A phenylalanine on a loop beside a helix was the most distinctive feature of this site on an antirestriction protein from an unclassified Paraburkholderia. The binder was a nanobody. Nothing here rests on binding measurements: structures and outcomes alike were computed.

Target sequence: MARKKPAGIVAKLVPESRRLRFLPKMLGKFLWPVAENLVYSCAAKLSPEYAHGAWNFYELSNGSFYLAPRAPERMTLRIEGNQFDSTMSADAAGITISLFVLNRLIWTIHEQGGNYDPQVEQYYALREYAKQHAEGGLILRAID

Starting nanobody: EVQLVESGGGLVQAGGSLRLSCVASGIDLSKHLFAWYRQPPGNERDWVATIMGDLTAYADSVKGRFTVSRDNAKNTLYLQMNSLEPEDTATYYCWDANSEIWGQGTLVTVSS

Computed backbone of the complex, before any changes:
Amino acid sequence: MARKKPAGIVAKLVPESRRLRFLPKMLGKFLWPVAENLVYSCAAKLSPEYAHGAWNFYELSNGSFYLAPRAPERMTLRIEGNQFDSTMSADAAGITISLFVLNRLIWTIHEQGGNYDPQVEQYYALREYAKQHAEGGLILRAID
Amino acid sequence: EVQLVESGGGLVQAGGSLRLSCVASGIDLSKHLFAWYRQPPGNERDWVATIMGDLTAYADSVKGRFTVSRDNAKNTLYLQMNSLEPEDTATYYCWDANSEIWGQGTLVTVSS
């Protein structure tokens, strides 16, 4: 019996011509530089294979986004708080790192009396994409 | 009423240093999100630095030369600018993200 295929969330690679305006569009003029810095520092903290190279930016059809390293093709993430130590694609690692960063922004904005509602929406929209991802089990376990 | 007042701008030779101040009133600076922007002559306002809680971030053009900080007892935000270059010439603004209020700006001119 064939199940009705649910409408999927589509990830679109942000082309080079739009990169400078992408993070400001998604996060606003204030948050985008902090978010980008957190992505790189989080990658360095969680993964010994992180090579400090270029990253791809992805816009999701449900209004969220994520960043993922272009290399290496596979990365080990080690997250002691969740007792997680597994290898995944760079794409899945990027989604995981982006979820951690959005969560960090939410809590910092909350502690500073700001409006964190847009970031909560982005967090859960990205988490919905993670559920449909081929490595969704690994991603969700990493952020648990 | 929220008010931000910048000061500390002026004329400085290339390679020199300046510290800008932004005094806040009507808010508790320790509980707000702040950024420094600059507007070079004839150009748009560009982001320089952000401070939010214990997190900071800097534009690539100023990394390693500029440092943002704050003194909560004086309700004052600072921008320490070292190794200044002529391209740093601009009016510098502090901005409170929570209230979306800008200061009046302070002019920095870096001569070669």
């Amino acid at each position: 019996m064939a199940r009705k295929k649910p409408a999927g969330i589509v990830a679109k690679l942000v082309p080079e011509s739009r990169r400078l305006r992408f993070l400001p569009k998604m996060l606003g003029k204030f948050l985008w530089p902090v978010a980008e810095n957190l992505v790189y520092s989080c990658a360095a903290k969680l993964s010994p294979e992180y090579a400090h190279g270029a990253w791809n930016f992805y816009e999701l059809s449900n209004g969220s986004f994520y960043l993922a390293p272009r290399a290496p093709e596979r990365m080990t993430l080690r997250i002691e708080g969740n007792q997680f130590d597994s290898t995944m694609s760079a794409d899945a690692a990027g989604i995981t790192i982006s979820l951690f960063v959005l969560n960090r922004l939410i809590w910092t904005i909350h502690e500073q009396g700001g409006n964190y509602d847009p970031q909560v929406e982005q967090y859960y929209a990205l988490r919905e994409y993670a559920k449909q991802h081929a490595e969704g089990g690994l991603i969700l376990r990493a952020i648990d | 009423e929220v008010q931000l007042v910048e000061s500390g701008g002026g004329l400085v030779q290339a390679g020199g240093s300046l510290r800008l101040s932004c005094v806040a009133s009507g808010i508790d600076l320790s509980k707000h999100l702040f950024a420094w922007y600059r507007q070079p002559p004839g150009n748009e306002r560009d982001w320089v630095a952000t401070i939010m809680g214990d997190l900071t971030a800097y534009a690539d053009s100023v990394k390693g030369r500029f440092t943002v900080s704050r003194d909560n007892a004086k309700n004052t935000l600072y921008l320490q600018m070292n190794s200044l270059e002529p391209e740093d010439t601009a009016t510098y603004y502090c901005w409170d993200a929570n209230s979306e209020i800008w200061g009046q700006g302070t002019l920095v001119t870096v001569s070669s």

Numbering runs sequentially along each chain rather than by an antibody scheme. That phenylalanine, the target's Phe30, was surrounded at the start by the nanobody's Leu33, Ala35, Thr50, Met52, Trp95 and Ala97. CDR2 lay across the target's helical Val34, Leu38, Arg104 and Thr108, while CDR3 reached its Gln112 and Gly113. Every edit below was made in the nanobody, on the current lead.

The first mutant combined D54M and N98D. Asp54 in CDR2 had formed a salt bridge with the target's Arg104, and Asn98 in CDR3 had hydrogen-bonded to the backbone of Gln112 and Gly113. The pair was far inferior by the score, and no reliable pose emerged. Methionine cannot pair with a charge, and aspartate lacks asparagine's hydrogen-bond donor, so either edit could have been responsible.

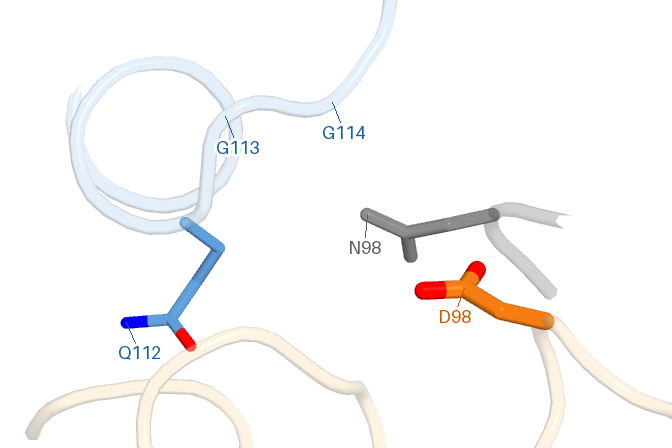
The N98D edit near the target's Gln112, Gly113 and Gly114, with the old side chain gray, the new one orange and target residues blue. Each close-up shows one of several predicted models, with close polar atoms joined by dashes; a bond that most other predictions lack is treated as absent in the text.

T50I changed a CDR2 threonine that rested on the target's Phe30 and Val34. This mutant was predicted to bind much more tightly and became the current lead. Ile50 kept both contacts and added Pro33, while the backbone of the nanobody's Ser30 and Gly53 gained hydrogen bonds to Gln112. Isoleucine retains threonine's branching but trades the hydroxyl for hydrocarbon, which probably suited this nonpolar patch.

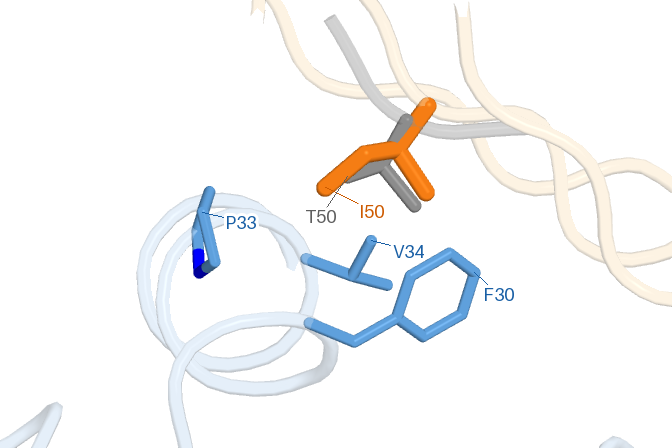
T50I beside the target's Phe30, Pro33 and Val34.

Next came L55Y with W95Y. Leu55 in CDR2 had touched the target's Val34, Leu38, Arg104 and Thr108, and Trp95 in CDR3 had lain against Phe30. Superior by the score, the double mutant took over as the current lead. Tyr55 held only Val34 and Leu38, whereas Tyr95 reached Lys29 as well as Phe30. In the nanobody framework, Tyr37 now lay against Lys29 and hydrogen-bonded to its backbone, and Trp47 met the target's Trp32. The Asp54 salt bridge disappeared, along with backbone hydrogen bonds from the nanobody's Ser30 and Thr56. The smaller ring at 95 may have let the framework settle closer, but neither edit can be credited alone.

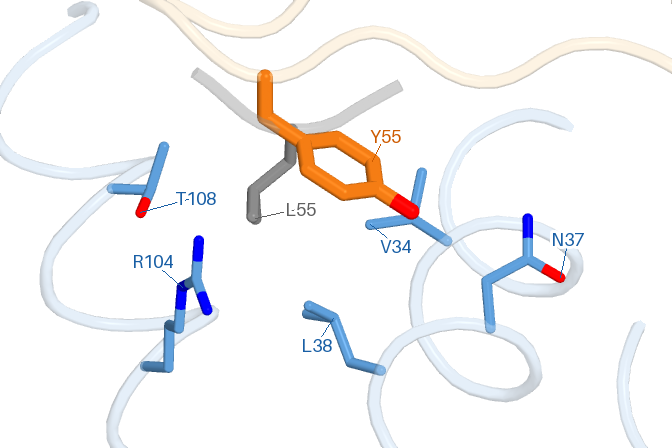
L55Y with the target's Val34, Asn37, Leu38, Arg104 and Thr108.

K31P replaced a CDR1 lysine that only grazed the target's Gln112 and Gly113. Predicted binding was much weaker. Pro31 did sit against Gln112, so the contacts do not explain the drop; proline's restricted backbone may have been a poor fit for the loop.

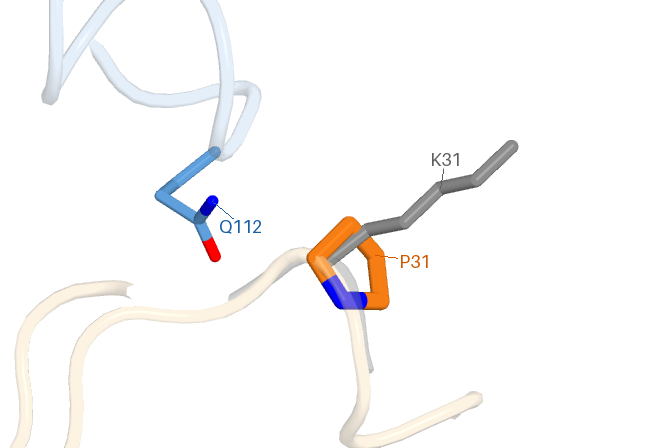
K31P next to the target's Gln112.

G53L and N98P were tried together. Gly53 in CDR2 had scarcely met the target's Gln112, and Asn98 still bonded to the backbone of Gln112 and Gly113. The score placed this mutant far below the current lead, and its pose was uncertain. Proline removed the side-chain amide and leucine added bulk where there had been none, but their effects could not be separated.

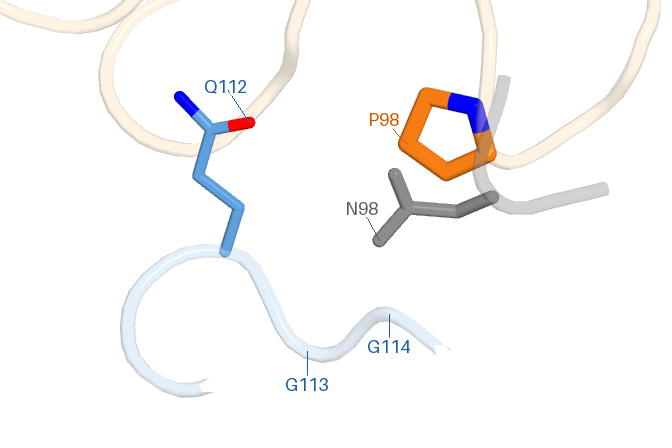
N98P near the target's Gln112, Gly113 and Gly114.

G53W changed that same glycine, with its faint contact to Gln112, on its own. The mutant was predicted to bind far more weakly and could not be placed with confidence. The position may have little room for a side chain, or the CDR2 turn may need glycine's backbone freedom. Either would also fit the mutant that carried leucine here.

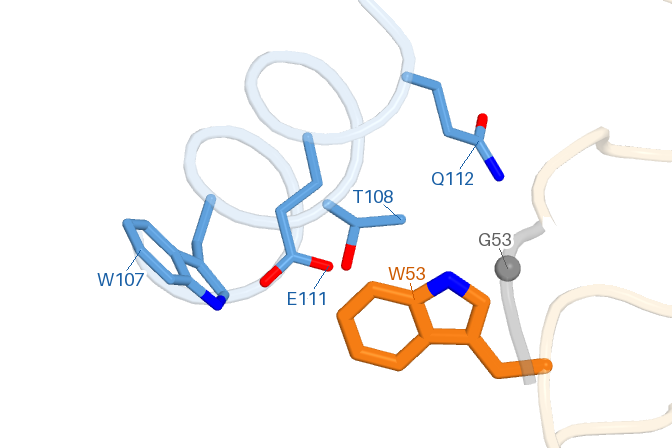
G53W near the target's Trp107, Thr108, Glu111 and Gln112.

Y55Q exchanged the tyrosine lying on the target's Val34 and Leu38 for glutamine. By the score it was greatly inferior. Gln55 merely brushed Val34, Leu38 and Arg104, and a new contact between the nanobody's Met52 and the target's Ile109 did not compensate. Leucine and tyrosine had both covered this stretch of helix, which suggests that it needs a substantial nonpolar surface.

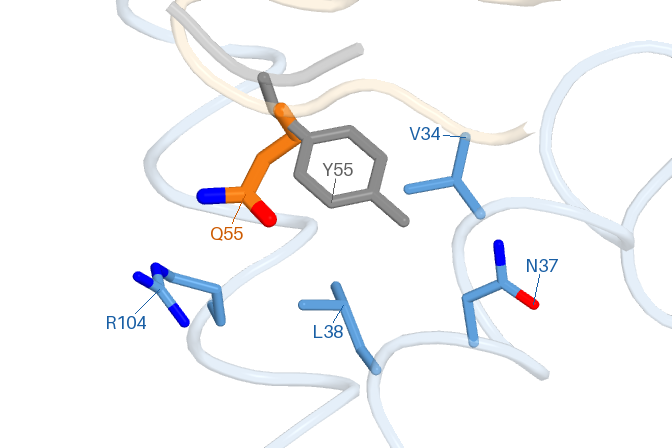
Y55Q with the target's Val34, Asn37, Leu38 and Arg104.

A97V enlarged a CDR3 alanine that sat directly against the target's Phe30. Much weaker binding was predicted, with no dependable pose. Valine adds only two methyl groups, but they branch close to the backbone and probably crowded the space occupied by the phenyl ring.

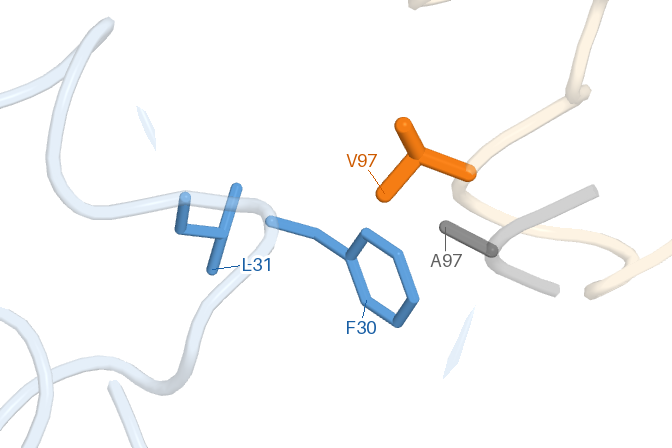
A97V beside the target's Phe30 and Leu31.

N98Q lengthened the asparagine that bonded to the backbone of the target's Gln112 and Gly113. It proved far inferior by the score. Gln98 kept the bond to Gln112 and touched Gly114, but the bond to Gly113 was gone, and the nanobody's Tyr95 came off Phe30. Since the amide was retained, its reach seems to have mattered: one extra methylene may have shifted CDR3.

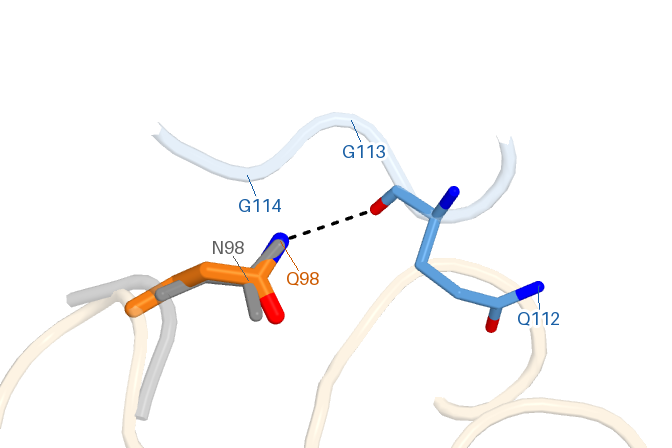
N98Q with the target's Gln112, Gly113 and Gly114.

A57L altered a CDR2 alanine that, in the current lead, made only glancing contact with the target's Asn37. The mutant was predicted to bind more tightly and was carried forward. Leu57 spread over Pro33, Val34 and Asn37, and the neighbouring Tyr55 gained a hydrogen bond to Asn37. The longer side chain apparently filled a gap over the helix that alanine had left open.

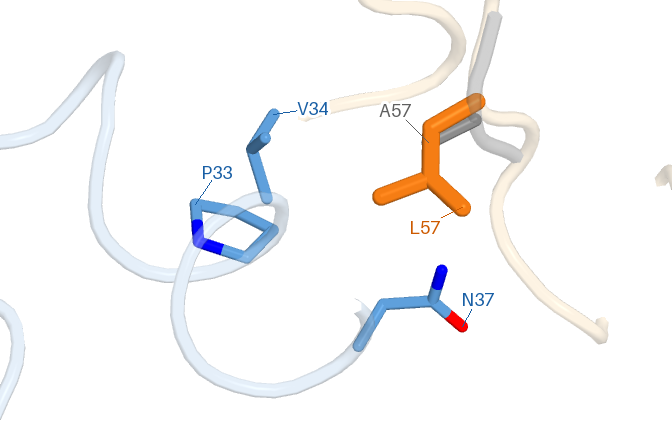
A57L against the target's Pro33, Val34 and Asn37.

L57T was then paired with Y95D, changing the leucine on the target's Pro33, Val34 and Asn37 and the tyrosine on its Lys29 and Phe30. The result was markedly inferior by the score. Thr57 hardly reached Val34 and Asn37, while Asp95 formed a salt bridge with Lys29 and still touched Phe30. The nanobody's Met52 lost Phe30 and Leu31, and its Leu33 lost Ile109. The new charge pair seemingly could not offset the lost packing, though each edit's share is unknown.

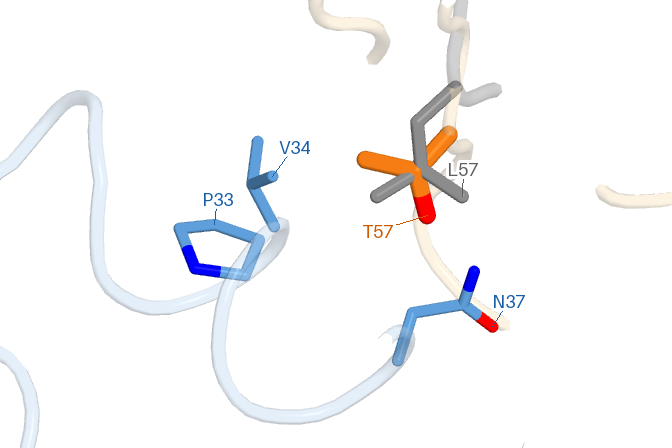
L57T near the target's Pro33, Val34 and Asn37.

F34M replaced a CDR1 phenylalanine that had minimal contact with the target's Phe30. Predicted binding was essentially unchanged, and the current lead stayed. Met34 was just as peripheral. The nanobody's Gly53 gained a backbone hydrogen bond to Gln112, while Met52 lost the target's Leu31. Position 34 usually points into a nanobody's core, which would explain the indifference.

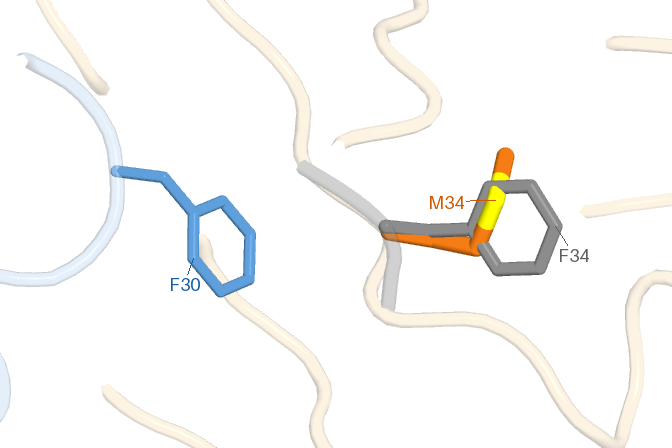
F34M near the target's Phe30.

L33Y changed the CDR1 leucine nestled among the target's Phe30, Ile109 and Gln112. The prediction was for much weaker binding. Tyr33 kept all three contacts and added a hydrogen bond to the backbone of Thr108, but the nanobody's Asn98 lost its bonds to both Gln112 and Gly113. The larger ring probably disturbed the fit of CDR3 against that loop.

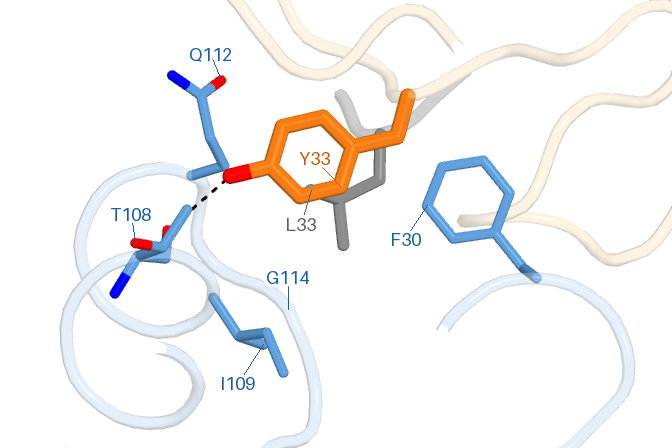
L33Y among the target's Phe30, Thr108, Ile109, Gln112 and Gly114.

I50T restored the original threonine in place of the isoleucine covering the target's Phe30, Pro33 and Val34. The reversion was inferior by the score. Thr50 no longer reached Pro33, the nanobody's Met52 lost Leu31, and Tyr55 lost Leu38. Isoleucine had now been favored in two backgrounds, perhaps because it also steadied the packing of its CDR2 neighbours.

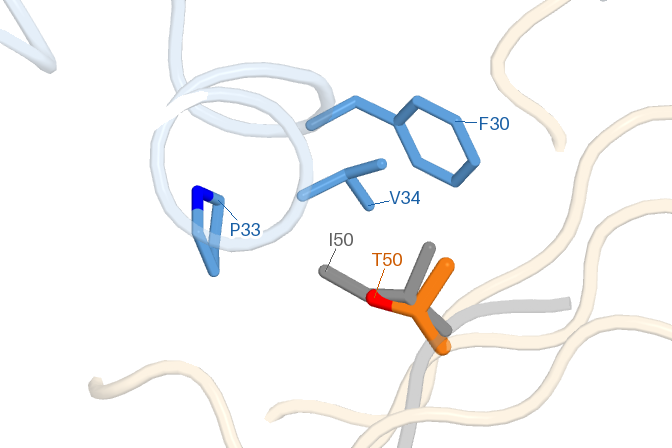
I50T beside the target's Phe30, Pro33 and Val34.

H32A trimmed a CDR1 histidine that only skimmed the target's Gln112. The score was about level, so the edit was not kept. Ala32 hydrogen-bonded to Gln112 through its backbone, the nanobody's Lys31 met Gln112, and Met52 reached Leu105. Against that, Leu33 lost Ile109 and Asn98 lost its bond to Gly113. The histidine side chain seems to have contributed little, and the other shifts may have cancelled.

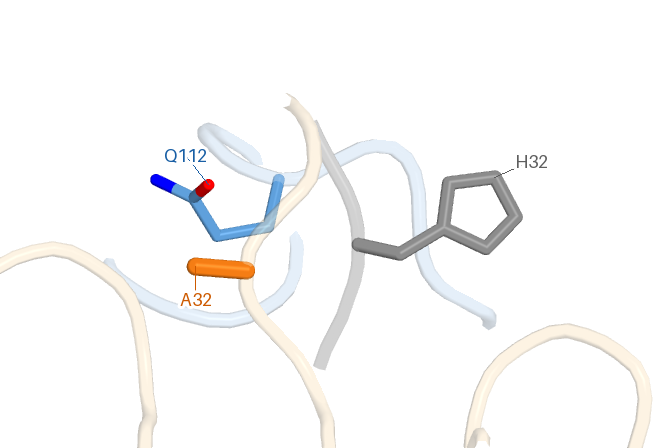
H32A next to the target's Gln112.

L33H put histidine in place of the leucine touching the target's Phe30, Ile109 and Gln112. This mutant was predicted to bind more weakly. His33 kept Phe30 and Gln112 but not Ile109, and Asn98 lost its bond to Gly113. As with tyrosine, a flat ring bearing a polar group seemed to fit less well than leucine and to unsettle the nearby asparagine.

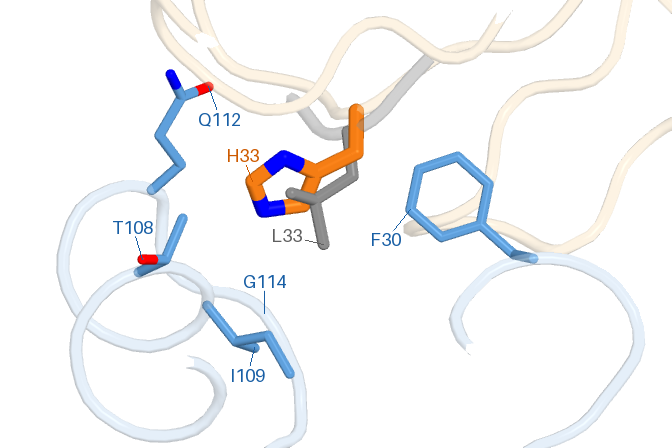
L33H among the target's Phe30, Thr108, Ile109, Gln112 and Gly114.

F34L returned to the nanobody phenylalanine at the fringe of the target's Phe30. Predicted binding hardly moved, and the current lead was retained. Leu34 was equally marginal at the interface, consistent with a position that accepts several hydrophobic side chains.

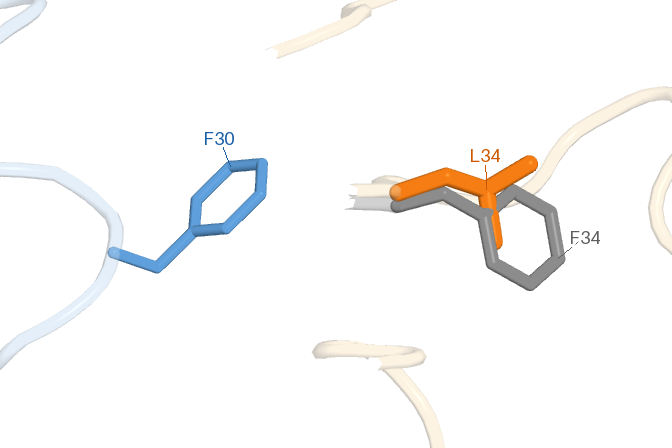
F34L near the target's Phe30.

The best design overall carried T50I, L55Y, W95Y and A57L. It was far superior to the start by the score, and its interface was predicted with confidence. That model also showed the framework's Glu44 in a salt bridge with the target's Arg21, and Trp102 against Lys29.

Final nanobody: EVQLVESGGGLVQAGGSLRLSCVASGIDLSKHLFAWYRQPPGNERDWVAIIMGDYTLYADSVKGRFTVSRDNAKNTLYLQMNSLEPEDTATYYCYDANSEIWGQGTLVTVSS

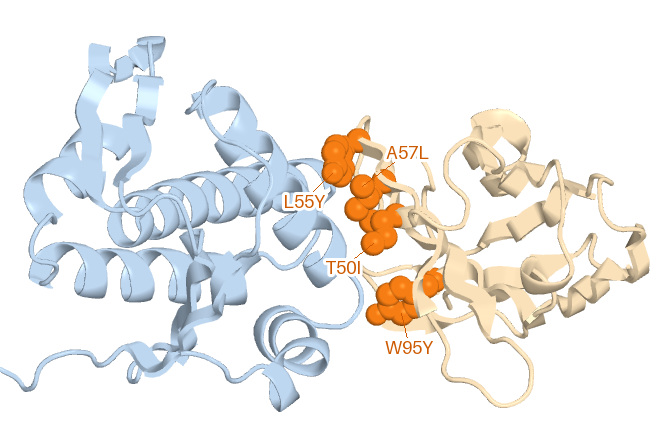
The final complex, with the target pale blue, the nanobody pale orange and the side chains that differ from the start as orange spheres.

The predictions favor a binder that encloses the target's Phe30 snugly and continues with nonpolar packing over Pro33, Val34 and Leu38. In this nanobody, that meant leucine at 33, isoleucine at 50 and a small alanine at 97, alongside Met52 and Tyr95. Along the helix, it meant leucine at 57 and a large, mostly nonpolar residue at 55, where tyrosine could also bond to Asn37. The backbone of the target's Gln112 and Gly113 was best served by asparagine at 98. Nanobody positions 32 and 34 tolerated the edits tried.

The predictions disfavor added bulk at nanobody positions 53 and 97, proline at 31, tyrosine or histidine at 33, a longer amide at 98, and polar replacements for the residues covering the target's Val34. A new hydrogen bond or salt bridge did not rescue mutants that gave up existing packing or the Asn98 backbone bonds.